# Side-chain swaps in a minibinder against a MarR family regulator

A lone cysteine, the last residue of the target chain, marks one edge of a binding site otherwise built mostly from helices. The target is a MarR family transcriptional regulator from Bacillota, and the binder is a 63-residue miniprotein with two helices.

Target sequence: MHFARYSLSKAKFNALIQLFMTGGQGLTQSELGKKLLVSRANVTRLIDRLEKEGLVVRKGDPDDKRVFQLYLTDRASMLMNTFIPIHNQYVHKIMSVLDTDEKELLITLLDKLKKGLDQC

Starting binder: PTEEEIDARLAGRMIEVALALVEVAERRHEEEGTEEARRDEEEAKETAMEAQPRMPPALPAMQ

This is the structural model for those sequences.
Amino acid sequence: MHFARYSLSKAKFNALIQLFMTGGQGLTQSELGKKLLVSRANVTRLIDRLEKEGLVVRKGDPDDKRVFQLYLTDRASMLMNTFIPIHNQYVHKIMSVLDTDEKELLITLLDKLKKGLDQC
Amino acid sequence: PTEEEIDARLAGRMIEVALALVEVAERRHEEEGTEEARRDEEEAKETAMEAQPRMPPALPAMQ
Repeated sequence: MHFARYSLSKAKFNALIQLFMTGGQGLTQSELGKKLLVSRANVTRLIDRLEKEGLVVRKGDPDDKRVFQLYLTDRASMLMNTFIPIHNQYVHKIMSVLDTDEKELLITLLDKLKKGLDQC
Repeated sequence: PTEEEIDARLAGRMIEVALALVEVAERRHEEEGTEEARRDEEEAKETAMEAQPRMPPALPAMQ
């Protein structure tokens, strides 16, 4: 498994990606759970592990004191800058089973399917 | 376009479709409005997570 070499589980890496993509704005636990497609109980356990490892911090939401925003630590941001190019190279290797024309066709078919799903 | 750019577009479209499928399932459960529908929705999310490609989307460089 590609992610095992970097001591990251799939779930941890996906959570870090979602937080990284916010550009420092963070996410609530509910928002992160929706982006990861996991149950609330699993999101809580995942966040606890990430916080214990020094990769995520909880900060109080100024608009609602009962809600915590989740942010990457500086260490996690530095790790993500290292892992993202490696991850993208791995994605390219996996996708290479399709040639360029096949990739373009698949994109077209996925766009067509997405448009149909939006009308449901 | 480079091969990496094409791969990023493809991976992004795959994730967009997967999320759209989850949104359709969530709308139907909310329309039915039961606790059983809510439990089924959570199970569907876990199943969709397992069915997602093991390859996360290629990500653009972020600041």

All structures here are models, and every effect on binding is predicted from them, not measured.

At the start, the binder's first helix lies along the target helix that carries Lys103, Ile107, Leu110 and Leu117. The proline-rich end of its second helix meets another patch, around target Ile17, Met21 and His87. Each round makes one swap in the best design so far and is judged against that design.

## Round 1: R13Y

Replacing Arg13 in the binder's first helix with tyrosine is predicted to be damaging. The arginine rests against target Leu110 and forms a salt bridge with Asp111, which a neutral tyrosine cannot do. That loss is a plausible cause, but the variant cannot be placed reliably on the target, so its contacts are unknown. Arg13 stays.

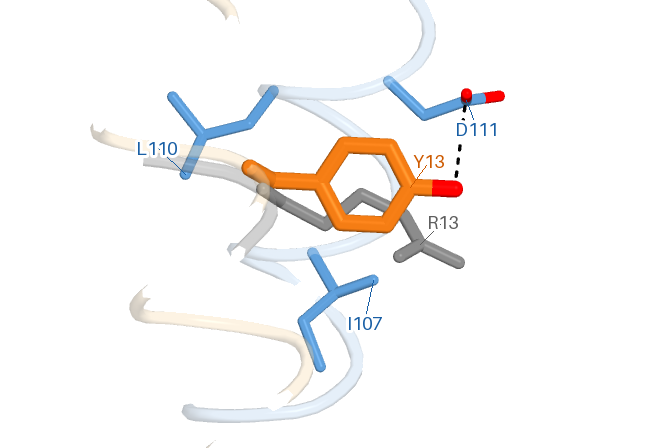
R13Y beside target Ile107, Leu110 and Asp111, with the old side chain in gray, the new one in orange and target residues in blue. Here and below, any dashes link polar atoms that lie close in one sampled model; some don't hold up in repeat predictions, and the text doesn't count them.

## Round 2: P53F

With P53F, in the second helix, predicted affinity increases, and the swap is kept. Pro53 has no consistent partner, whereas phenylalanine lies against target Lys10 and Phe13 and its backbone hydrogen-bonds to Asn14. Binder Met49, Glu50 and Gln52 gain polar contacts, while Pro57 and Leu59 each give up an interaction. Proline restricts the backbone and lacks an amide hydrogen, so its removal may matter more than the new ring.

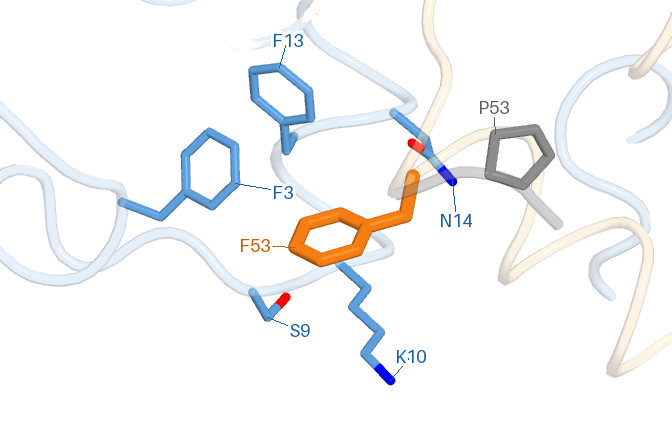
P53F near target Lys10, Phe13 and Asn14, with the old binder laid onto the new pose.

## Round 3: R13W

Tryptophan at position 13 ranks lower than the best design so far and is dropped. It touches target Ile107 and Lys114 as well as Leu110 and Asp111, but the salt bridge is gone, and contacts shift along the binder's second helix. Both aromatic swaps suggest that extra surface here does not repay the loss of a charge pair.

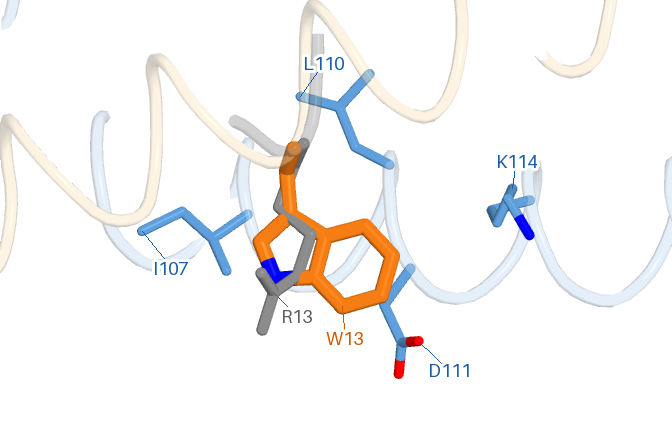
R13W among target Ile107, Leu110, Asp111 and Lys114.

## Round 4: I6N

The I6N variant is predicted to bind worse, so isoleucine remains. Near the start of the first helix, Ile6 leans on target Lys103, while asparagine only grazes Thr100, Glu104 and Ile107. Lysine has a long hydrocarbon stem, which probably suits a nonpolar neighbor better than a short amide.

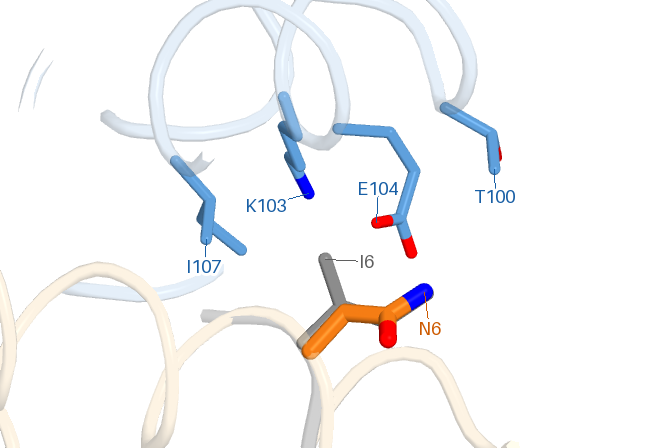
I6N with target Thr100, Lys103, Glu104 and Ile107.

## Round 5: A58L

A58L is expected to enhance affinity and is carried forward. At this stage Ala58, late in the second helix, makes no lasting contact. Leucine reaches target Ile17, Met21 and Ile84, and binder Met49 also meets target Lys10. Covering more of a hydrophobic patch is the likely benefit.

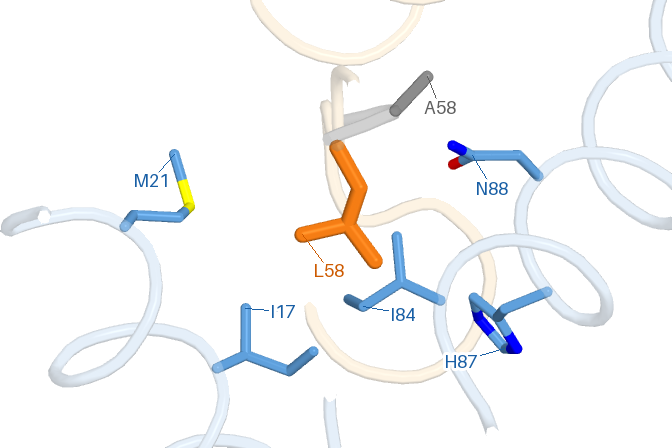
A58L facing target Ile17, Met21, Ile84, His87 and Asn88.

## Round 6: A20T

Predicted affinity is about the same after A20T, and alanine is retained. Either side chain at this first-helix position touches target Leu117, and the added hydroxyl gains no hydrogen bond to the target. Some contacts lapse elsewhere, including the salt bridge from binder Glu3 to target Lys103, without an evident cost.

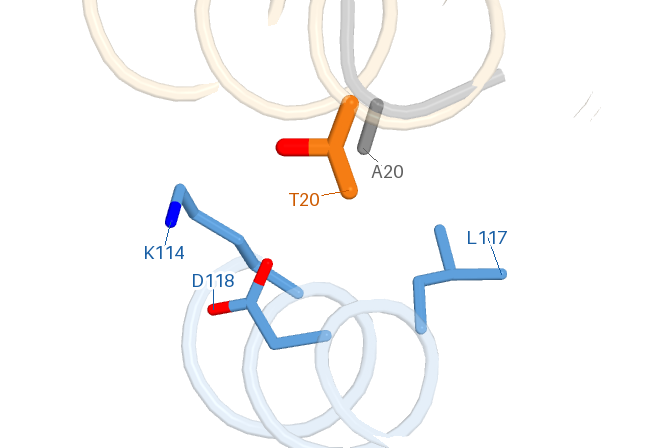
A20T alongside target Lys114, Leu117 and Asp118.

## Round 7: P56M

Swapping Pro56 for methionine is predicted to be advantageous, and this becomes the best design so far. The proline contacts target Ile17 and His87, while methionine keeps only Ile17. Next door, however, binder Pro57 takes up both, as Leu58 leaves target Ile17 and Ile84. An unfavorable approach between binder Glu23 and target Asp118 also disappears. The gain may come from this wider rearrangement.

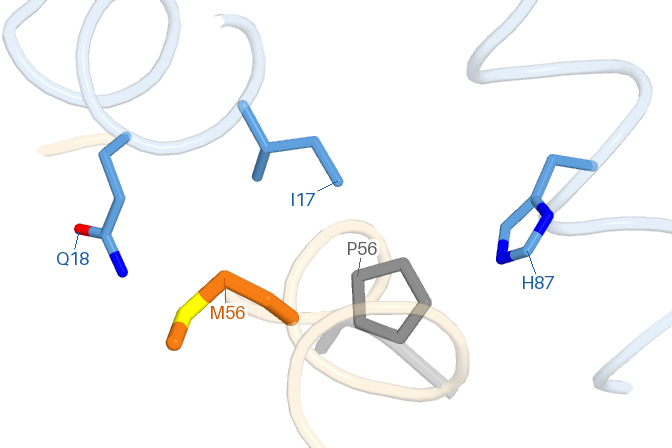
P56M near target Ile17, Gln18 and His87.

## Round 8: P60A

The P60A variant ranks higher and is adopted. Pro60 only brushes target Met21, but alanine settles against Ile17, Phe20 and Met21. Binder Met56 now reaches Met21 too, and the backbone of Leu58 hydrogen-bonds to target Asn88, although Met62 loses a backbone bond. A small residue without proline's constraints seems to let this stretch fit more closely.

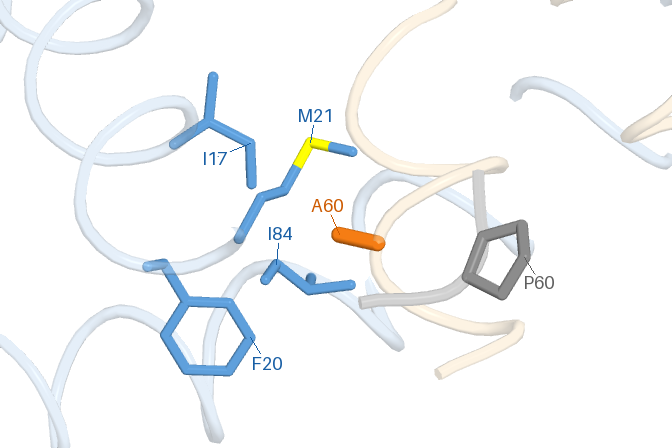
P60A by target Ile17, Phe20, Met21 and Ile84, with the old binder superimposed on the new pose.

## Round 9: L21A

Trimming Leu21 to alanine is predicted to be tolerated, but it offers no gain and is not kept. In the first helix, leucine sits against target Leu117, which alanine scarcely reaches. This contact apparently contributes little, perhaps because binder Ala20 also covers Leu117.

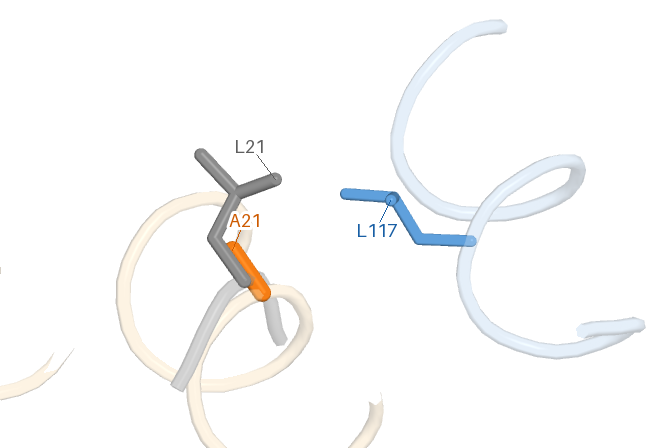
L21A opposite target Leu117.

## Round 10: F53E

F53E ranks about level with the best design so far, which keeps its phenylalanine. Glutamate preserves both the packing against target Lys10 and Phe13 and the backbone bond to Asn14. An aromatic ring therefore seems unnecessary, supporting the idea that round 2 owes its result to the removal of proline.

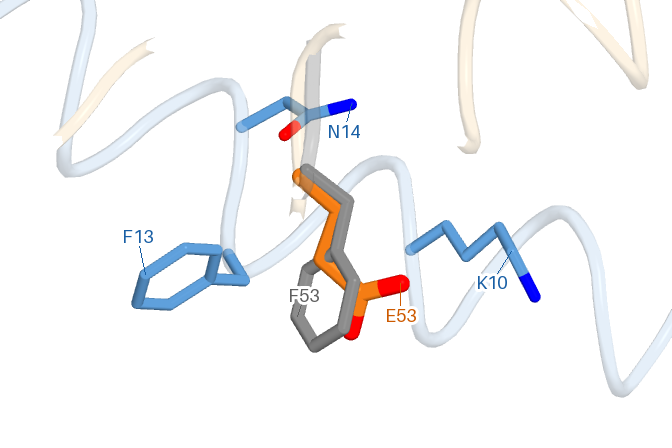
F53E with target Lys10, Phe13 and Asn14.

## Round 11: L58M

Methionine in place of Leu58 leaves predicted affinity essentially unchanged, so leucine stays. By now this position faces target Asn88, Val91 and His92, a different surface from that in round 5. Methionine keeps these partners and the backbone bond to Asn88, as might be expected of a similarly sized nonpolar residue.

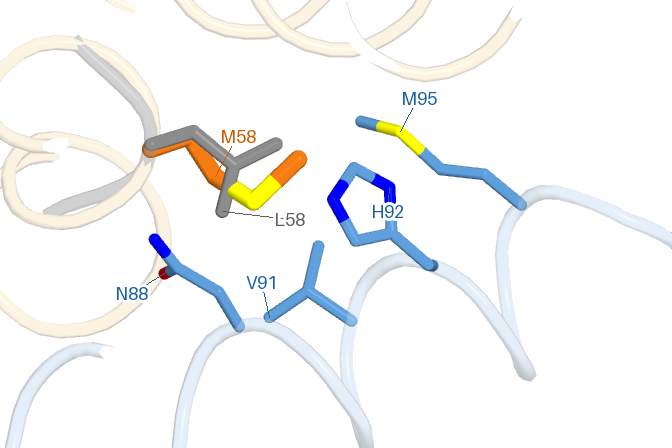
L58M beside target Asn88, Val91, His92 and Met95.

## Round 12: K45I

K45I is expected to have little effect on affinity and is set aside. Lys45, in the second helix, skims target Leu37, and isoleucine makes fuller contact. That loop residue already meets binder Leu19 and Val22, so further coverage may be worth little.

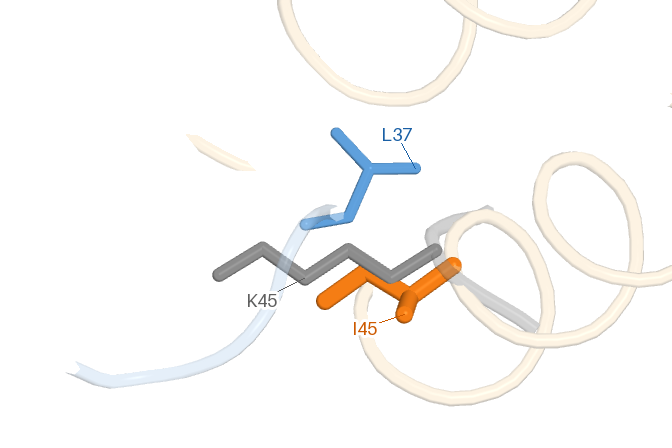
K45I next to target Leu37.

## Round 13: Q52M

The ranking holds steady with Q52M, and glutamine is retained. Gln52 hydrogen-bonds to the backbone of target Lys35, whereas methionine rests on Leu37. The polar contact and the nonpolar one may be of similar value.

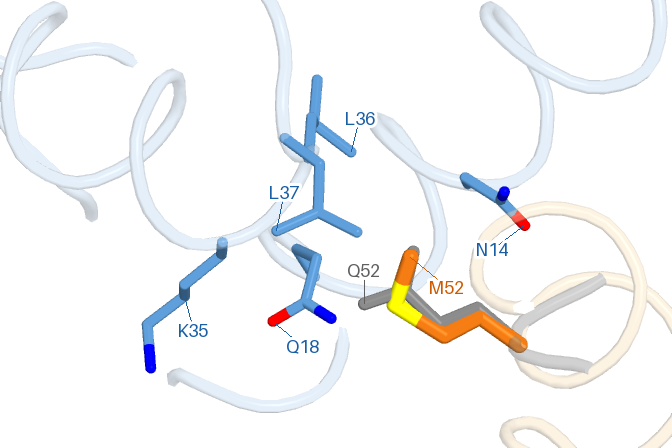
Q52M amid target Asn14, Gln18, Lys35, Leu36 and Leu37.

## Round 14: F53Q

With glutamine at position 53, the design is predicted to bind about as well as before, and Phe53 again stays. The contacts with target Lys10, Phe13 and Asn14 all persist. Aromatic, acidic and neutral polar residues now rank alike here, which points to their shared backbone behavior.

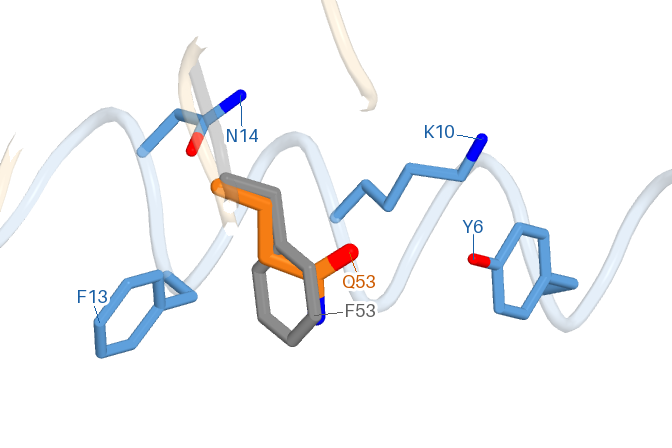
F53Q near target Tyr6, Lys10, Phe13 and Asn14.

## Round 15: M49Q

M49Q is predicted to be neutral and is not carried forward. Both residues bond through their backbone to target Asn14. Glutamine adds hydrogen bonds to the backbone of target Leu36 and Leu37, while binder Glu50 loses its packing against target Lys10. The new bonds may merely offset the cost of stripping water from the amide.

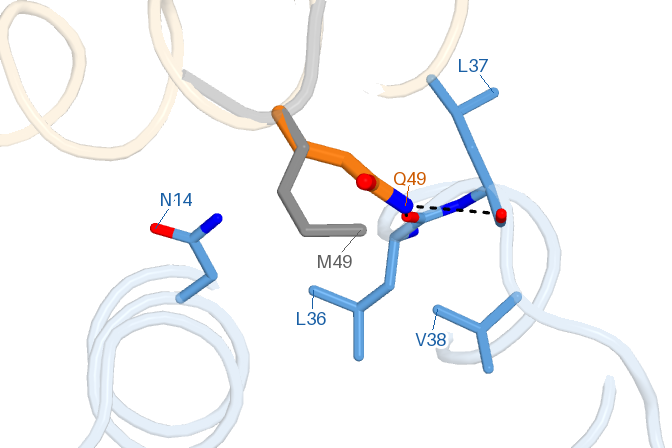
M49Q with target Asn14, Leu36, Leu37 and Val38.

## Round 16: R54S

Shortening Arg54 to serine makes no clear difference to predicted affinity, and arginine remains. Either residue hydrogen-bonds to target His87 through its backbone, which probably explains why side-chain length and charge count for little.

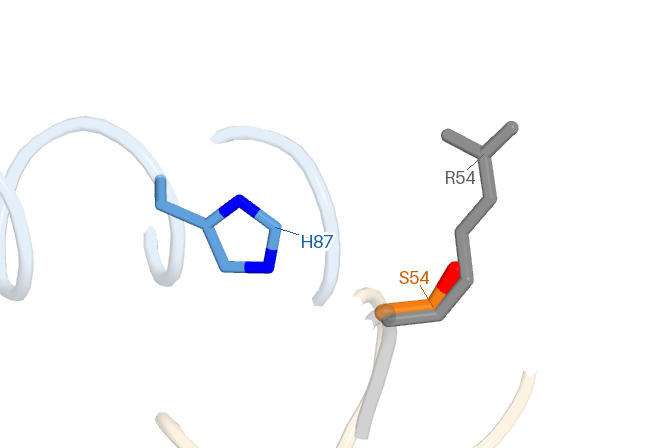
R54S beside target His87.

## The final design

The best design overall combines P53F, P56M, A58L and P60A. It ranks far higher than the start, and its interface is modelled with confidence.

Final binder: PTEEEIDARLAGRMIEVALALVEVAERRHEEEGTEEARRDEEEAKETAMEAQFRMMPLLAAMQ

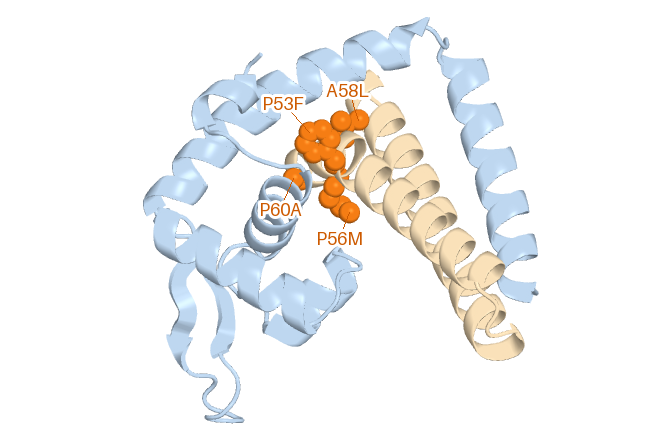
The final complex, with the target in pale blue, the binder in pale orange and side chains that differ from the start as orange spheres.

## What this target wants from a binder

On the binder's first helix, the predictions favor arginine at position 13, paired with target Asp111, and a nonpolar residue at 6 against target Lys103. Binder Leu10 and Val17 supply hydrophobic packing, and Asp7 and Arg9 supply salt bridges, though no swap tests these positions.

On the second helix, they favor replacing the prolines at 53, 56 and 60. Methionine at 56 and alanine at 60 cover the target patch around Ile17 and Met21, while leucine or methionine suits 58. Position 53 accepts varied side chains, with its backbone bonded to target Asn14. Proline need not go everywhere, since binder Pro57 remains well seated against target Phe13, Ile17 and His87.

The swaps at binder positions 20, 21, 45, 49, 52 and 54 change little, so an added contact alone does not promise a predicted gain. The changes to avoid, by these predictions, are a short polar residue such as asparagine at 6 and an aromatic ring in place of the positive charge at 13.